# Shaping a minibinder against a TIGR00725 family protein

The target is a protein of the TIGR00725 family, possibly a single domain of it. Its binding site is a largely hydrophobic surface formed by strands, a loop and a helix, with charged side chains at the rim.

Target sequence: MRKVIVSIIGPSQPSKEVAETAYQVGKLVGARGWVLLSGGRTGVAEWASRGAKESGGLTVGVLPEATPESANPYIDIAIPSGMHEARNFIVVNAADAVIAIGTSFGTISEMAMALRIGKFMVGLHIPKPFILPVREVDSPEEAVSIVAEYLEGRKR

Starting design, a 92-residue minibinder: MSEEERREEKEEEKKKLRGLFGDAHKSFVAFSRSLAEMQDELDRGELDVKDPLSEEDREALREILKNIPRDLKELFREFLESYAEELRKIDQ

This is the structural model for those sequences.
């Protein structure tokens, strides 16, 4: 059976608090033996990838460029797309579930894509009120636990 | 603005839009080839990775790579529909 694939989305220039949350989520994803998928670049993607690698998880990045050089240092498998921001659809659609950490215009567009296609998603550091119906949770542990519960339900 | 200036603006907008479509198409073709190459490397156990992949890792990566071509076709179809709609707006 294949490992669970969880996509992490979030700002490329996060606050320190958002970055720390991304790192902790990444550690938990890796510790569960899940594959961490991201856009493979900076910020939330980098911090989460670092956390996942430190926990022994596989990290995969779908890069905007056609070459792998822009991958953050914590990406095990770089998939260069050459599709720039359009590759964000691939990042969201390939996952079994999405964890959104923080907001930016880019992250909000990815949240909208996830909602449009019915991808299971939870959010951390989501401002209130928020215009998208994102299920907000209060901690990295809660986010990963809720994803795990969702995936257990799908198996049945 | 004169009628001729308006027509020239429409033609310039169409030219820019055609260039963007051509660039997007080239990108889709290039990415599809790169994915096929990476999938072949994975299947042959030749993918360049620091540590050997477990079988569960390989299965998950294979799933990611297998599904991307389908997602690309869907994304390109949506792009084509948007392209056609923008051309219609310019002519209106």
């Amino acid at each position: 059976m294949r490992k669970v694939i969880v996509s992490i989305i979030g700002p490329s220039q996060p606050s320190k608090e958002v970055a720390e949350t991304a790192y902790q989520v990444g550690k938990l994803v890796g510790a569960r033996g899940w594959v961490l998928l991201s856009g493979g670049r900076t910020g939330v993607a980098e911090w989460a990838s670092r956390g996942a690698k430190e926990s022994g998880g596989l990290t995969v990045g779908v890069l905007p460029e056609a070459t792998p050089e822009s991958a953050n240092p914590y990406i095990d498998i770089a998939i260069p797309s050459g599709m720039h921001e359009a590759r964000n659809f691939i990042v969201v659609n390939a996952a079994d579930a999405v964890i959104a950490i923080g907001t930016s215009f880019g992250t909000i567009s990815e949240m909208a894509m996830a909602l449009r296609i019915g991808k299971f998603m939870v959010g951390l550091h989501i401002p209130k009120p928020f215009i998208l119906p994102v299920r907000e949770v209060d901690s990295p542990e809660e986010a990963v636990s809720i994803v795990a519960e969702y995936l257990e339900g799908r198996k049945r | 603005m004169s009628e001729e200036e308006r027509r020239e603006e429409k033609e310039e907008e169409k030219k820019k839009l055609r260039g963007l479509f051509g660039d997007a198409h080239k990108s889709f073709v290039a990415f599809s080839r790169s994915l096929a190459e990476m999938q072949d490397e994975l299947d042959r156990g030749e993918l360049d990775v620091k540590d050997p992949l477990s079988e569960e890792d390989r299965e998950a990566l294979r799933e990611i790579l297998k599904n991307i071509p389908r997602d690309l076709k869907e994304l390109f179809r949506e792009f084509l529909e948007s392209y056609a709609e923008e051309l219609r707006k310019i002519d209106q």

The binder's first helix faces target I79 through M83, while its second runs past target R2, K3, I5, V60, I90 and N93. Every mutation is in the binder and is made on the best design so far. All structures and binding effects here are model predictions, and experiments might show otherwise.

## The helices and the hydrophobic surface

Should we expect A60E to leave predicted binding intact, or change it? It changes it for the worse. The alanine rests against target I5, whereas the glutamate candidate cannot be placed reliably. A longer, charged side chain probably fits poorly here, and the starting design stays.

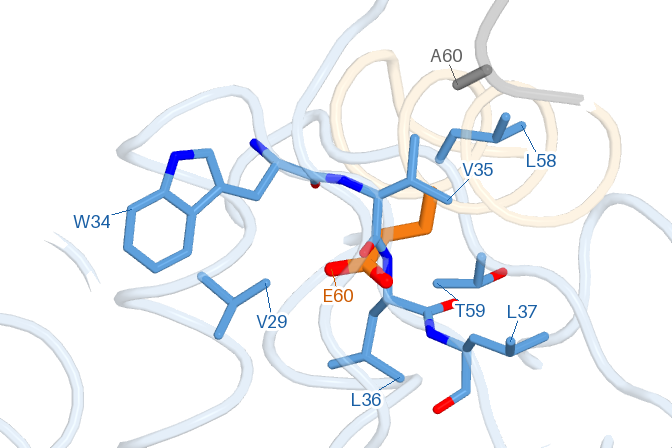
A60E is laid onto the earlier design's pose near target V35 and L58, with the old side chain gray, the new one orange and target residues blue. In every panel, a dashed line is a polar contact in that particular model; the text counts only contacts that most of the models share.

Could you tell me whether I68M improves predicted affinity? No, it holds about steady, and I68 stays. Isoleucine touches target I90, and methionine also reaches V62 and I79. However, binder V49, I64 and L65 lose hydrophobic contacts, which may offset the extra reach.

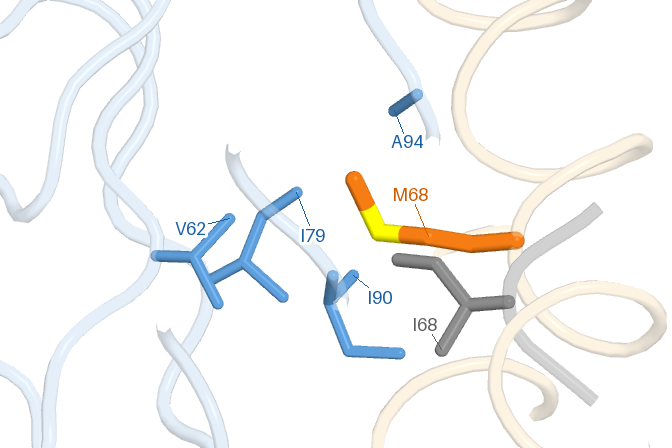
I68M is shown with target V62, I79 and I90.

Does the S27T candidate retain, exceed or fall short of the starting design's predicted binding? It roughly retains it and is not adopted. Serine only grazes target G82, while threonine sits against G82 and M83. Binder L65 slips off target I79, and the added methyl group brings no evident net gain.

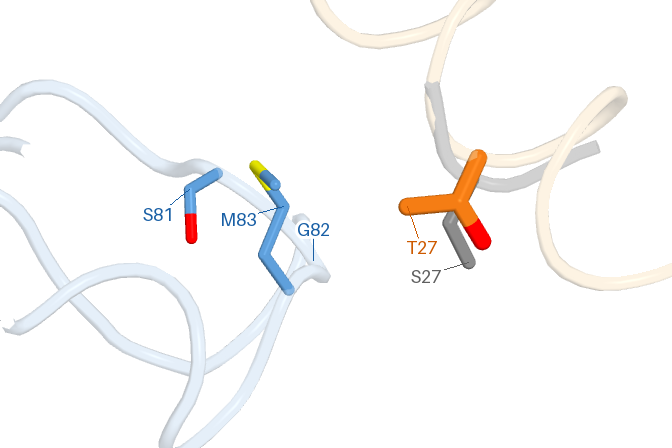
S27T is shown with target S81, G82 and M83.

Can L61V be regarded as beneficial for engaging the target? No, it is predicted to be inconsequential, so leucine stays. Both side chains touch target I77, suggesting that the shorter one is enough for this contact.

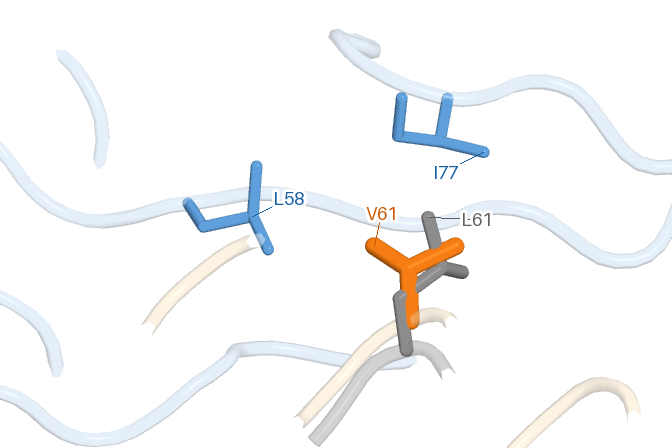
L61V is shown with target L58 and I77.

How would you characterise the impact of D71A on the bound state? The modelled complex is stabilised, and this becomes the best design so far. Aspartate hydrogen-bonds to target N93. Alanine keeps only the packing, while binder N67 gains contact with target A94. Burying a carboxylate is costly, so removing it may be worth more than the lost bond.

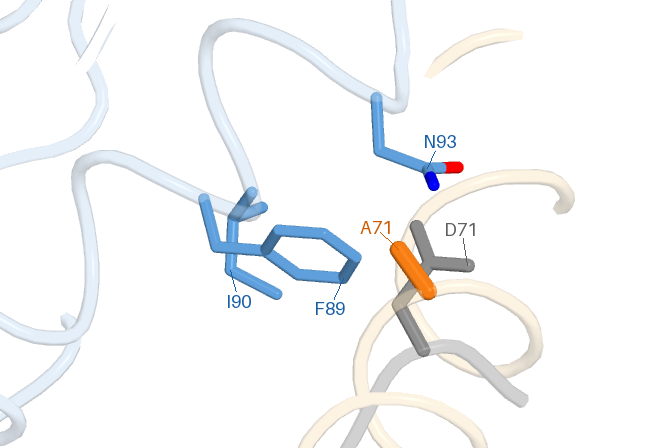
D71A is shown with target F89, I90 and N93.

## Around target I79 and the adjoining loop

Should we expect S27R with L65F to preserve predicted binding, or change it? They change it for the better, and both are carried forward. Where serine brushed the target loop, arginine hydrogen-bonds to H84 and the backbone of G82. Phenylalanine lies against target I79, which leucine was hardly reaching. Either longer reach could help, but this candidate cannot divide the credit.

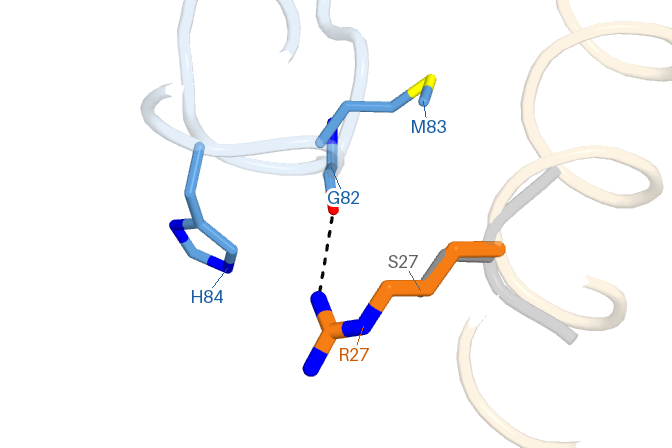
S27R is shown with target G82, M83 and H84.

Would you say that F65M improves predicted affinity? No, it is about level, and F65 stays. Methionine loses the ring's steady contact with target I79, while binder L53 finds target I77 and L61 shifts from target L58 to V60. The ring therefore seems dispensable, perhaps because other contacts compensate.

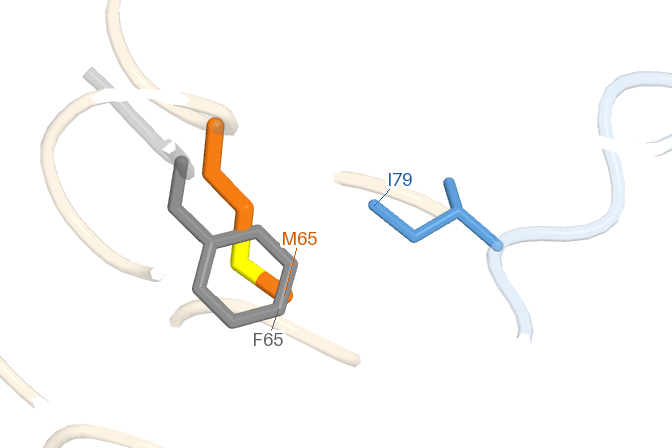
F65M is shown with target I79.

Does the candidate with F31L and F65Q match, exceed or fall short of the best design so far? It falls far short in predicted binding and is discarded. Both phenylalanines touch target I79, and F31 also covers S81 and M83. With leucine and glutamine, no dependable binding arrangement emerges. Lost hydrophobic coverage is a plausible cause, though neither mutation can be blamed alone.

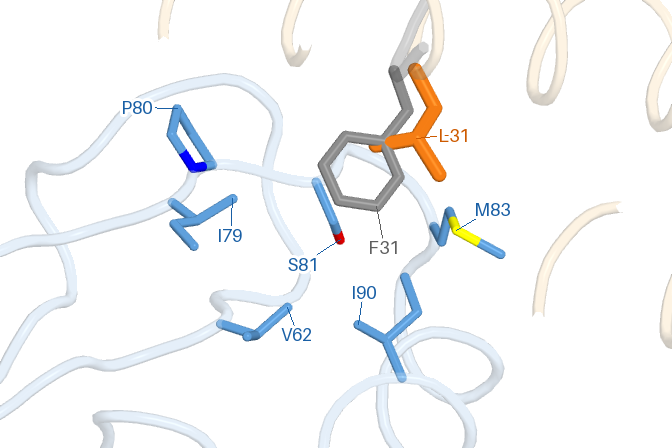
F31L is shown with target I79, S81, M83 and I90.

## The charged rim and the centre of the site

Can A60H be considered beneficial? No, it is predicted to be strongly detrimental, so alanine stays. Alanine lightly brushes target K3, I5 and V35. Histidine presses against K3, V35 and L58 and hydrogen-bonds to the backbone of G33. Meanwhile, binder D57 loses its salt bridge to target K3, and binder D51 nears the like-charged target D76. Together with A60E, this suggests that large polar side chains disturb the fit here, even when they add contacts.

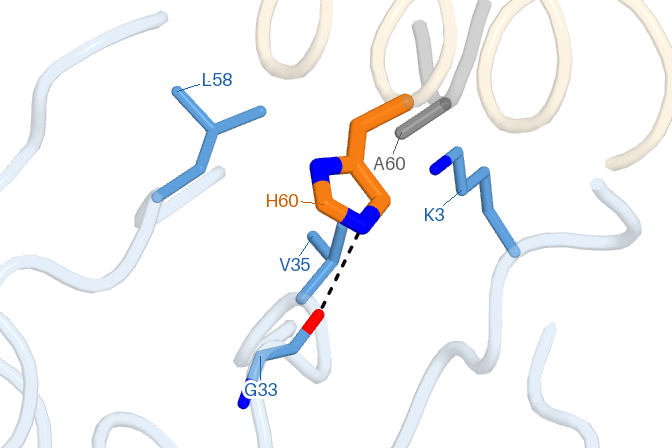
A60H is shown with target K3, G33, V35 and L58.

What impact do F31K and E63R together have on the bound state? It is predicted to be greatly destabilised, and both are dropped. F31 covered target I79, S81 and M83, and E63 formed a salt bridge with target R2, but this candidate has no trustworthy placement. Lysine could bury a charge and arginine could repel R2, though their effects are not separated.

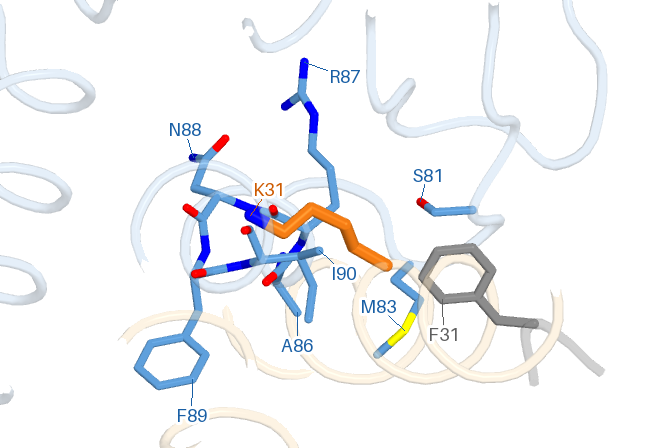
F31K is laid onto the earlier design's pose near target S81, M83 and I90.

Should we expect F31Y to leave predicted binding intact, or alter it? It alters it greatly for the worse, and F31 stays. Tyrosine touches target G82 and hydrogen-bonds to its backbone, but gives up phenylalanine's contacts with I79, S81 and M83. Accommodating the hydroxyl may pull the ring off its hydrophobic seat.

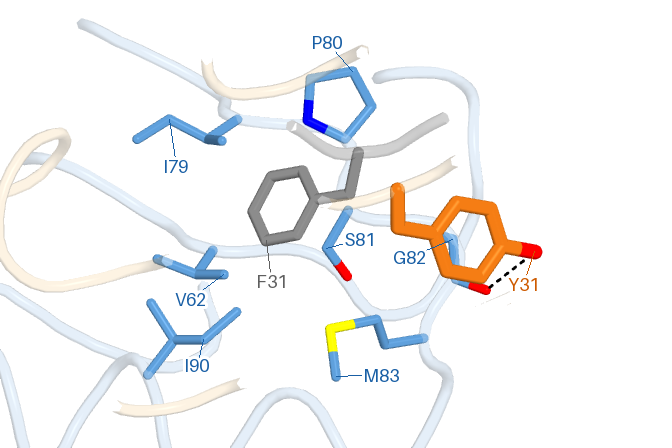
F31Y is shown with target I79, S81, G82 and M83.

Could you say whether E63Q improves predicted affinity? Yes, it does, and the mutation is carried forward. Glutamine keeps glutamate's packing against target R2 and I5 while losing the salt bridge to R2. The contacts do not explain the gain, although a neutral amide may be easier to accommodate beside the nonpolar I5.

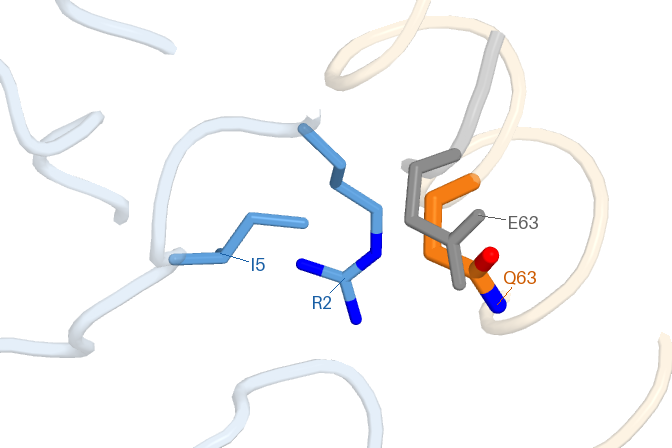
E63Q is shown with target R2 and I5.

## The binder's loop and flanking helices

Does the K50P candidate retain, exceed or fall short of the predicted binding of the best design so far? It falls short, so lysine stays. In the binder's loop, K50 hydrogen-bonds to the backbone of target P73, whereas proline simply leans on target D76. Proline cannot donate a hydrogen bond and restricts the backbone, and either property could account for the loss.

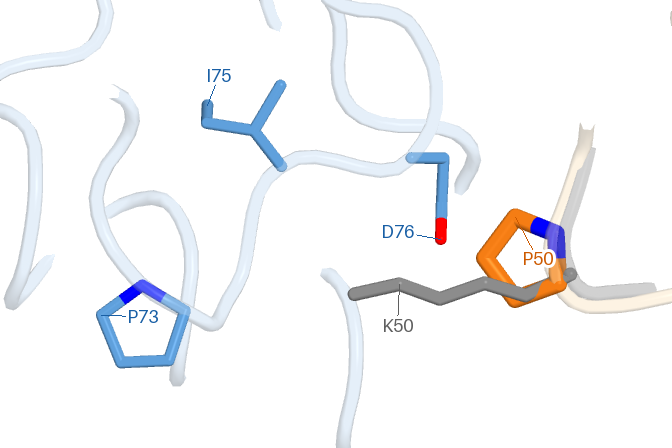
K50P is shown with target P73, I75 and D76.

Can F31M be regarded as helpful for engaging the target? No, it is predicted to be highly detrimental and is rejected. Methionine keeps target S81 and M83 and reaches I90, but leaves I79 and P80. Hydrophobicity alone appears insufficient. With the tyrosine result, this points to a need for a flat, wholly nonpolar ring that reaches I79.

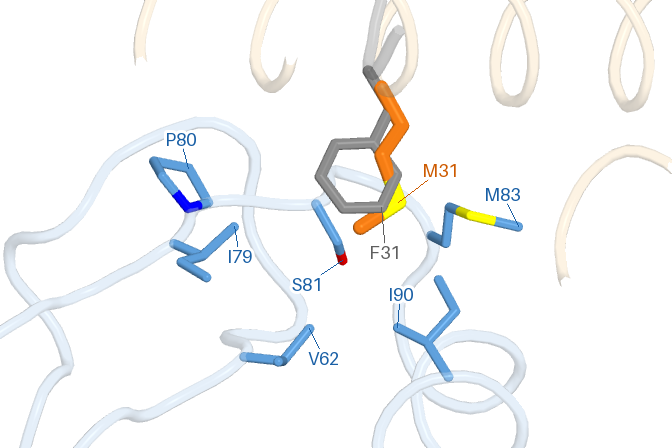
F31M is shown with target I79, P80, M83 and I90.

How would you describe the effect of F76M on the bound state? The modelled complex is essentially unaltered, and F76 stays. Neither side chain has a persistent contact with the target, which probably explains why this hydrophobic exchange matters so little.

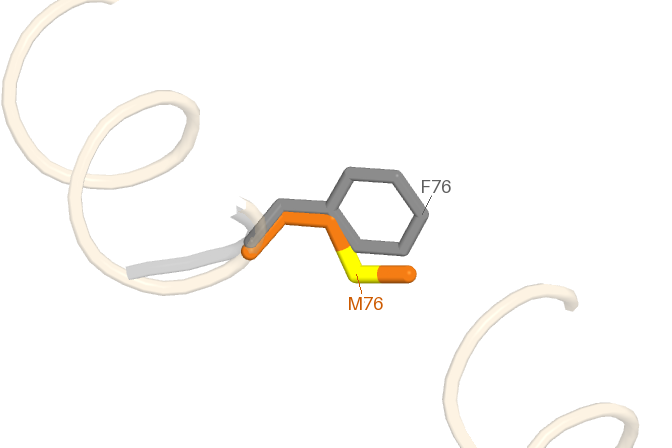
F76M is shown with no target residue close enough to draw.

Should we expect I64V to leave predicted binding as it is, or change it? It changes it for the better and is kept. Valine touches target I5 and V60, just as isoleucine did. Binder N67 now reaches target I5, binder R70 hydrogen-bonds to the backbone of target N93, and binder E56 replaces D57 in the salt bridge to target K3. The smaller side chain may let the helix settle more snugly.

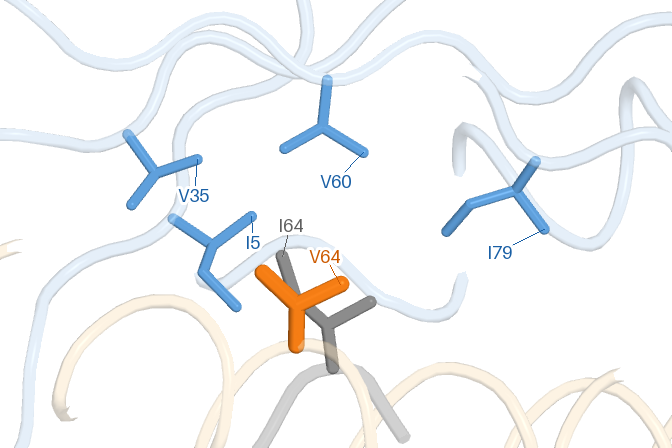
I64V is shown with target I5, V35, V60 and I79.

## What this target wants from a binder

The best design overall carries S27R, E63Q, I64V, L65F and D71A. Its predicted binding is far better than the starting design's, and its interface is modelled with confidence.

Final design: MSEEERREEKEEEKKKLRGLFGDAHKRFVAFSRSLAEMQDELDRGELDVKDPLSEEDREALRQVFKNIPRALKELFREFLESYAEELRKIDQ

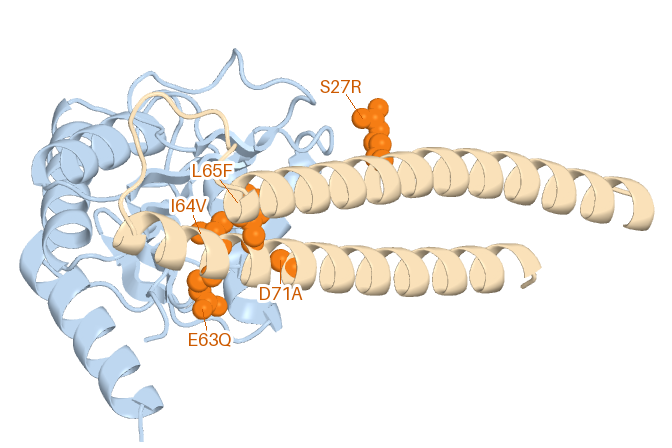
The whole final complex shows the target in pale blue, the binder in pale orange and the side chains that differ from the start as orange spheres.

The predictions favor a hydrophobic centre anchored by binder F31, spanning target I79, S81, M83 and I90. Binder positions 61, 65 and 68 support it and tolerate the other nonpolar side chains tried. Where the second helix approaches the target, small residues fare best: alanine at 60 and 71, and valine at 64.

Around the edge, the predictions favor neutral glutamine at binder 63 and lysine over proline at 50. Arginine at binder 27 reaches target G82 and H84, though its gain was seen only alongside L65F. Binder E56 and E78 pair with target K3 and R116, but neither was varied.

The predictions argue against replacing F31, even with tyrosine or methionine, and against large polar residues at binder 60. They also caution against judging a mutation by its polar bonds alone, since candidates here gain one and fare worse, or lose one and fare better.